# Antibody Fv edits against an Archaeoglobales HMA domain-containing protein

Target, an HMA domain-containing protein from Archaeoglobales: MKVRLELSGLSCGGCIGVVKATLENAGAKVEKITLKEVEIEIEGDVEKYLKAIKEVGYDAKLKGKS

Starting Fv, numbered sequentially along each chain: VH: QVQLQESGPGLVKPSETLSLTCTVSGGSISDLRYVWTWIRQSPGKGLEWIGHIVVFGKAFYNPSLKSRLTISIDTSKTQFSLKLSSVTAADTAIYYCVRLDTLTGLDIWGQGTMVTVSS VL: DIQMTQSPSSLSASVGDRVTITCQASQDIENPLNWYQQKPGKAPKLLIYDATKLQTGVPSRFSGSGSGTDFTFTISSLQPEDIATYFCQHDYTVTSAFGGGTKVEIK

Nothing here has been measured: the structures and all effects on binding are computational predictions.

## 1. Light-chain p.Tyr92Phe

The starting Fv serves as the template, the best design so far, against which a mutant is compared. Its light-chain Tyr92, in CDR-L3, rests against Leu35 in a target loop, and p.Tyr92Phe removes the hydroxyl from its ring. The edit is predicted to be tolerated, with no appreciable change, and the template stays as it is. Phe92 meets Leu35 just as tyrosine does, which suggests that the ring supplies the contact and the hydroxyl adds little.

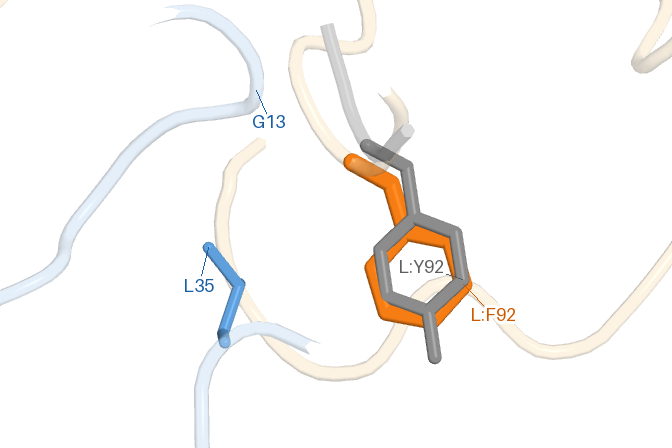
Light-chain p.Tyr92Phe near target Gly13 and Leu35, with the old side chain in gray, the new one in orange and target residues in blue, as in all close-ups. Throughout, dashed lines are the polar contacts of just the one model drawn; only those that persist from model to model count as bonds in the text.

## 2. Heavy-chain p.Thr102Trp

In CDR-H3, heavy-chain Thr102 hydrogen-bonds through its backbone to target Ser11 and lies against Cys12 and Cys15, where a loop runs into a helix. Enlarging it with p.Thr102Trp is predicted to be damaging, so threonine is kept. The mutant cannot be placed reliably on the target. An indole is probably too bulky for a position this close to the target's main chain.

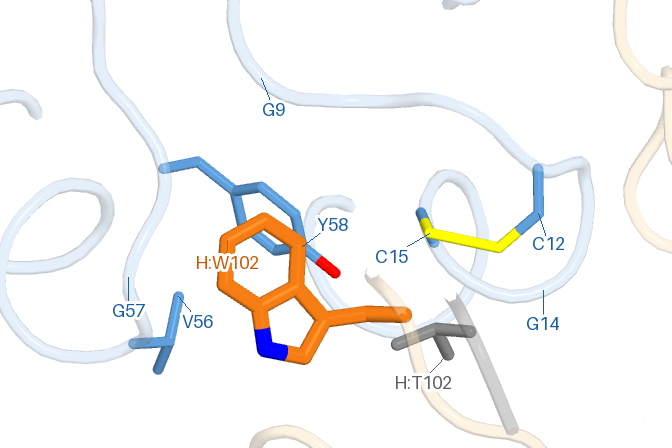
Heavy-chain p.Thr102Trp with target Gly9, Cys12, Gly14, Cys15, Val56, Gly57 and Tyr58.

## 3. Heavy-chain p.Val54Gly

The edit p.Val54Gly removes the side chain of heavy-chain Val54, a CDR-H2 residue that touches Val18 and Ala21 on the target helix. It is predicted to be damaging and is discarded. No dependable binding arrangement emerges. Valine likely fills the space beside these small nonpolar residues, whereas glycine would leave a gap and might also loosen the loop.

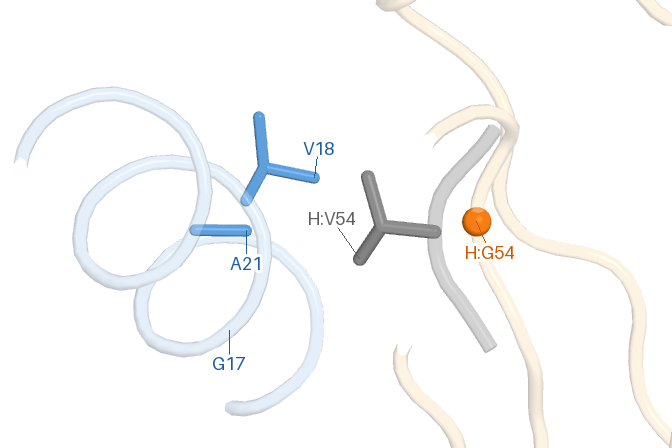
Heavy-chain p.Val54Gly with target Gly17, Val18 and Ala21.

## 4. Light-chain p.Tyr92Gln

Here p.Tyr92Gln exchanges the light-chain ring that covers target Leu35 for a flexible amide. This substitution is predicted to be damaging, and Tyr92 remains. The mutant's position on the target is uncertain, so its contacts cannot be read. Given that phenylalanine serves as well as tyrosine, the likely cost is the loss of a broad, hydrophobic face against the leucine.

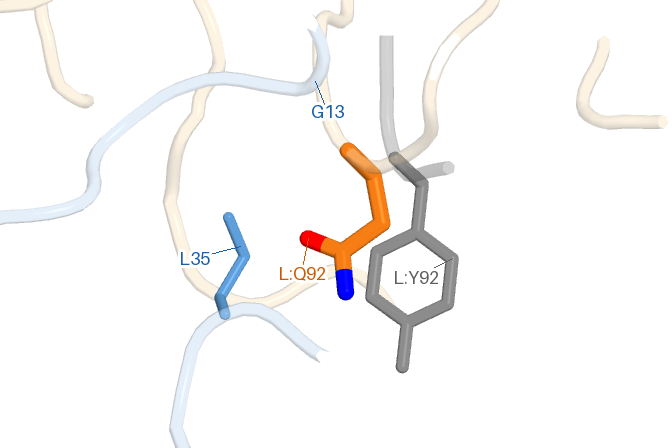
Light-chain p.Tyr92Gln with target Gly13 and Leu35.

## 5. Light-chain p.Asp91Ile

Light-chain Asp91, in CDR-L3, sits against target Cys12 and hydrogen-bonds to the Gly13 backbone through both its own main chain and its side chain. Replacing it with a branched hydrocarbon, p.Asp91Ile, is predicted to be damaging, and the template is unchanged. No trustworthy complex is obtained. Gly13 lies at the start of a helix, where exposed backbone amides commonly welcome a carboxylate, and isoleucine has no side-chain acceptor to offer them.

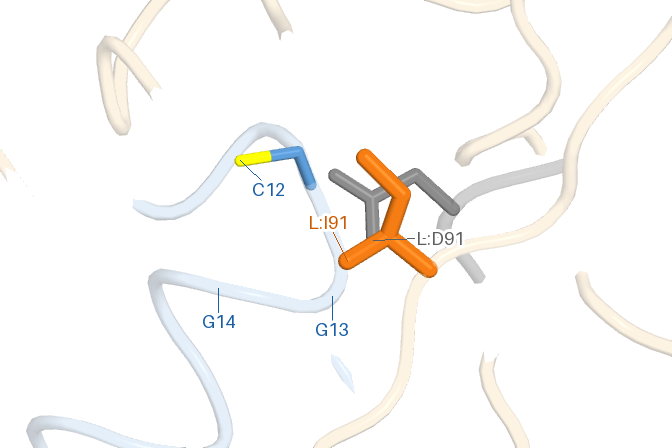
Light-chain p.Asp91Ile with target Cys12, Gly13 and Gly14.

## 6. Heavy-chain p.Leu32His

Heavy-chain Leu32, in CDR-H1, leans on Val56 in another target helix, and p.Leu32His puts an imidazole in its place. The edit is predicted to be strongly advantageous, and this mutant becomes the template. His32 keeps the contact with Val56, while heavy-chain Phe56 in CDR-H2 newly reaches target Thr22 and Val56. Since the edited residue keeps the same partner, the gain may be partly indirect, with the flat, polar ring allowing the neighboring loop to settle closer to the target.

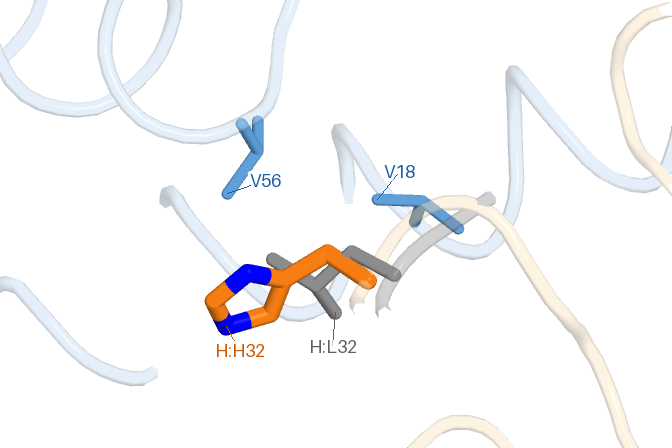
Heavy-chain p.Leu32His with target Val18 and Val56.

## 7. Heavy-chain p.Phe60Tyr

The ring of heavy-chain Phe60, in CDR-H2, lies over Gly17 and Lys20 on the target helix. Adding a hydroxyl through p.Phe60Tyr is predicted to be highly advantageous, and the edit joins His32 in the template. Tyr60 stays against Gly17 and now hydrogen-bonds to its backbone, although the Lys20 contact lapses. Glycine leaves the main chain accessible, so this added bond is a plausible source of the gain.

Nearby contacts also shift. Heavy-chain Val54 gains target Gly17, and heavy-chain Phe56 trades target Val56 for Asn25. Heavy-chain Lys58 comes close to target Lys20, a pairing of like charges that is apparently outweighed.

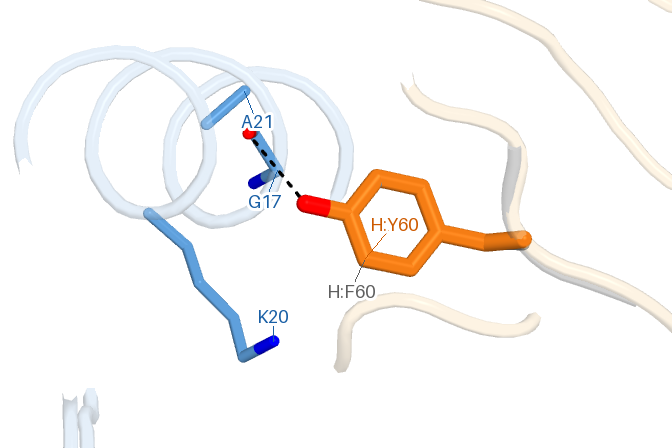
Heavy-chain p.Phe60Tyr with target Gly17, Lys20 and Ala21.

## 8. Heavy-chain p.Val54Ala

In the current template, heavy-chain Val54 contacts target Gly17 and Val18, and p.Val54Ala trims it to a methyl group. This edit is predicted to be severely damaging, and valine is retained. As with glycine, the mutant finds no reliable placement. Alanine is much less flexible than glycine, so lost nonpolar volume is the simplest explanation for the pair. They are judged against different templates, so their penalties are not directly comparable.

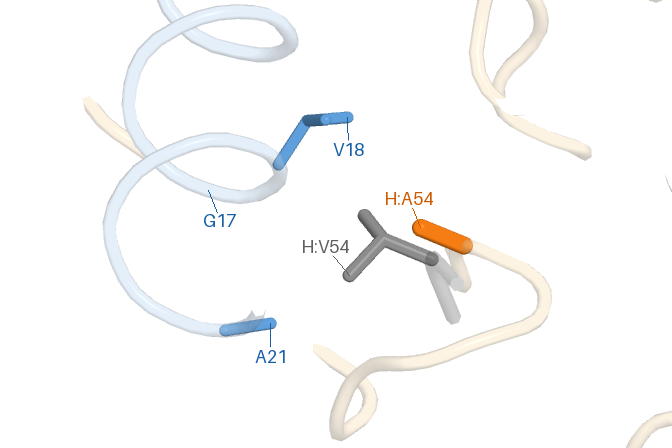
Heavy-chain p.Val54Ala with target Gly17, Val18 and Ala21.

## 9. Light-chain p.Glu30Lys

Light-chain Glu30, in CDR-L1, forms a salt bridge with target Lys36, next to Leu35 in the same loop. The charge reversal p.Glu30Lys is predicted to be damaging and is not carried forward. Lys30 makes no lasting contact with the target. The penalty probably reflects the missing salt bridge, perhaps compounded by repulsion between the lysines.

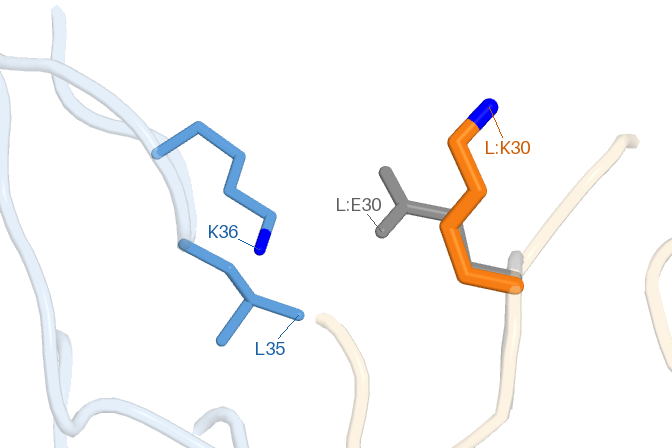
Light-chain p.Glu30Lys with target Leu35 and Lys36.

## 10. Light-chain p.Tyr92Pro

With p.Tyr92Pro, the light-chain aromatic residue resting on target Leu35 gives way to proline. The change is predicted to be severely damaging, which leaves the template intact. The modelled complex is too uncertain to assign contacts. Like glutamine, proline lacks the aromatic face shared by tyrosine and phenylalanine. It also constrains the main chain and may disturb the adjacent light-chain Asp91, which bonds to target Gly13.

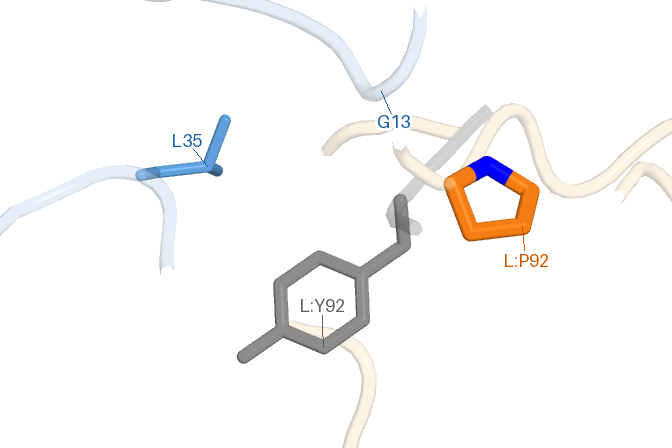
Light-chain p.Tyr92Pro, laid onto the earlier design's pose, with target Gly13 and Leu35.

## 11. Heavy-chain p.Phe56Leu

Heavy-chain Phe56 sits against Ala21, Thr22 and Asn25, toward the far end of the target helix, and p.Phe56Leu makes it smaller and aliphatic. The edit is predicted to be advantageous, and the mutant takes over as the template. Leu56 touches the same residues. Elsewhere, heavy-chain His32 loses a hydrogen bond that it makes to the target Val56 backbone in the preceding template, and heavy-chain Val54 loses its Gly17 contact. Leucine may fit the helix surface more easily than a rigid ring, but the contacts alone do not explain the gain.

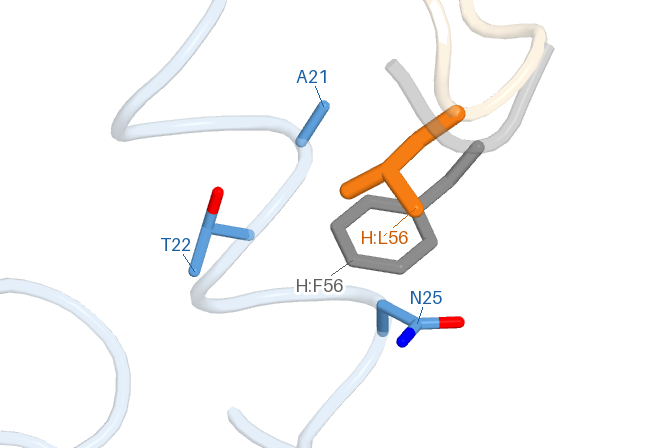
Heavy-chain p.Phe56Leu with target Ala21, Thr22 and Asn25.

## 12. Light-chain p.Asp91Tyr

The edit p.Asp91Tyr places a large ring where light-chain Asp91 touches target Cys12 and hydrogen-bonds to Gly13. It is predicted to be damaging, so aspartate stays. Tyr91 lies against Gly13 and preserves the bond between the main chains, but the side-chain bond and the Cys12 contact disappear. Heavy-chain Thr102 also loses Cys12, while heavy-chain Val54 regains Gly17. Together with the isoleucine result, this suggests that the start of the helix favors a compact hydrogen-bond acceptor over added bulk.

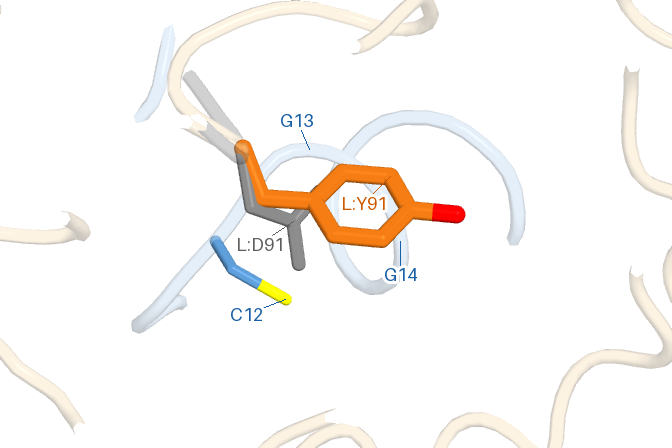
Light-chain p.Asp91Tyr with target Cys12, Gly13 and Gly14.

## 13. Heavy-chain p.Tyr60Gln

Heavy-chain Tyr60 covers target Gly17 and hydrogen-bonds to its backbone. Substituting another polar side chain, p.Tyr60Gln, is predicted to be damaging, and the edit is dropped. Gln60 only grazes Lys20, and light-chain Pro32 loses its contact with target Cys12. The capacity to hydrogen-bond seems insufficient by itself: the ring probably both covers the glycine and holds the hydroxyl in position.

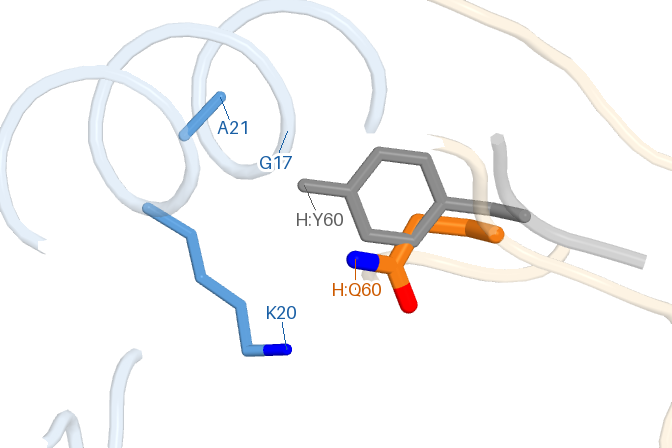
Heavy-chain p.Tyr60Gln with target Gly17, Lys20 and Ala21.

## 14. Heavy-chain p.Tyr60Val

At the same heavy-chain position, p.Tyr60Val swaps the ring and hydroxyl that engage target Gly17 for a short, nonpolar branch. This mutant is predicted to be severely damaging, and Tyr60 remains in the template. Val60 has no persistent target partner, and light-chain Pro32 again parts from Cys12. Valine is probably too short to reach the helix. Of the residues tried here, only tyrosine provides both the packing and the backbone bond.

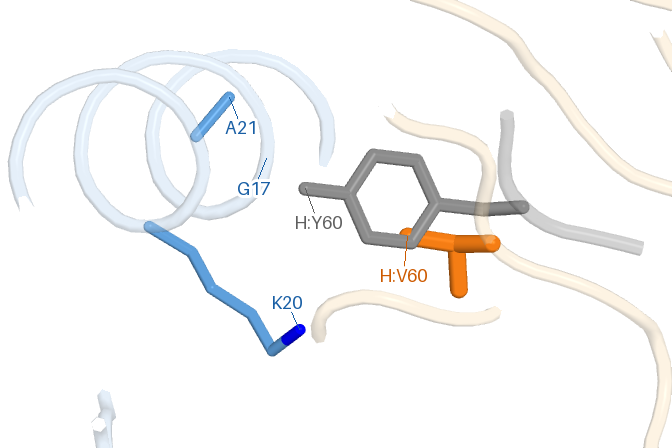
Heavy-chain p.Tyr60Val with target Gly17, Lys20 and Ala21.

## 15. Light-chain p.Asp50Tyr

Light-chain Asp50, in CDR-L2, just brushes target Ser11. Its replacement, p.Asp50Tyr, is predicted to be tolerated, making essentially no difference, and the template is kept. Tyr50 sits more fully against Ser11, but extra contact with a small polar loop residue appears to bring no net benefit.

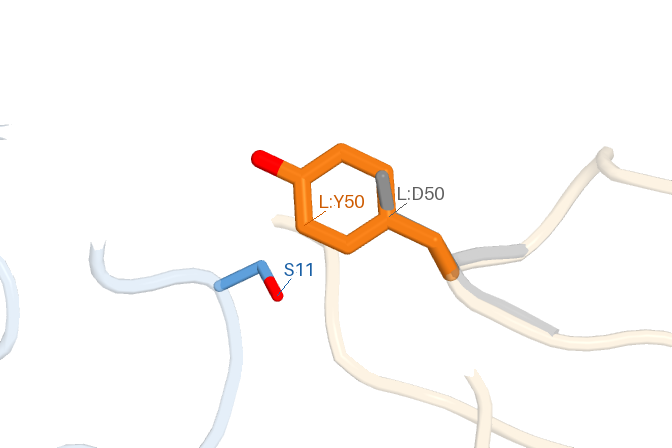
Light-chain p.Asp50Tyr with target Ser11.

## Final design and target preferences

The best design is mutant 11, which carries heavy-chain p.Leu32His + p.Phe56Leu + p.Phe60Tyr and the original light chain. It is predicted to be greatly advantageous relative to the starting Fv, and its interface is modelled with confidence.

Final Fv: VH: QVQLQESGPGLVKPSETLSLTCTVSGGSISDHRYVWTWIRQSPGKGLEWIGHIVVLGKAYYNPSLKSRLTISIDTSKTQFSLKLSSVTAADTAIYYCVRLDTLTGLDIWGQGTMVTVSS VL: DIQMTQSPSSLSASVGDRVTITCQASQDIENPLNWYQQKPGKAPKLLIYDATKLQTGVPSRFSGSGSGTDFTFTISSLQPEDIATYFCQHDYTVTSAFGGGTKVEIK

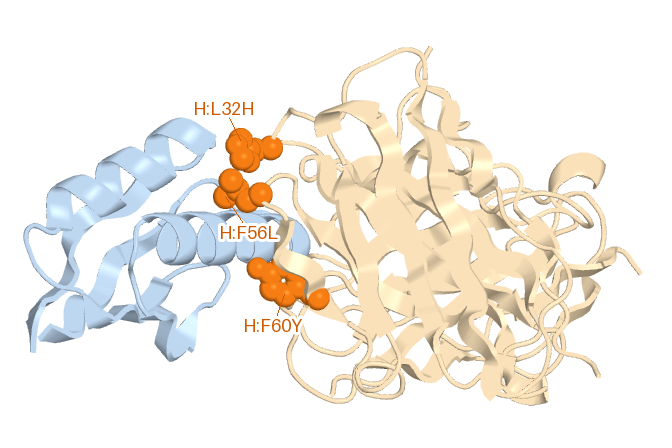
The whole final complex, with the target in pale blue, the binder in pale orange and side chains that differ from the start as orange spheres.

Along the target helix, the predictions favor tyrosine at heavy-chain 60 to cover Gly17 and bond to its backbone, valine at heavy-chain 54 against Val18, and leucine over phenylalanine at heavy-chain 56 against Ala21, Thr22 and Asn25. Beside target Val56, they favor histidine over leucine at heavy-chain 32.

Around target Ser11 to Cys15, compact polar residues are preferred, namely heavy-chain Thr102 and light-chain Asp91. The target loop bearing Leu35 and Lys36 is best met by an aromatic ring at light-chain 92 and an acidic side chain at light-chain 30. Heavy-chain Val35 and Lys58 and light-chain Pro32 and Val94 also contact the target, but their alternatives are untested.

The predictions argue against bulky or hydrophobic replacements at heavy-chain 102 and light-chain 91, shrinking heavy-chain 54, removing the ring at heavy-chain 60 or light-chain 92, and placing a positive charge opposite target Lys36.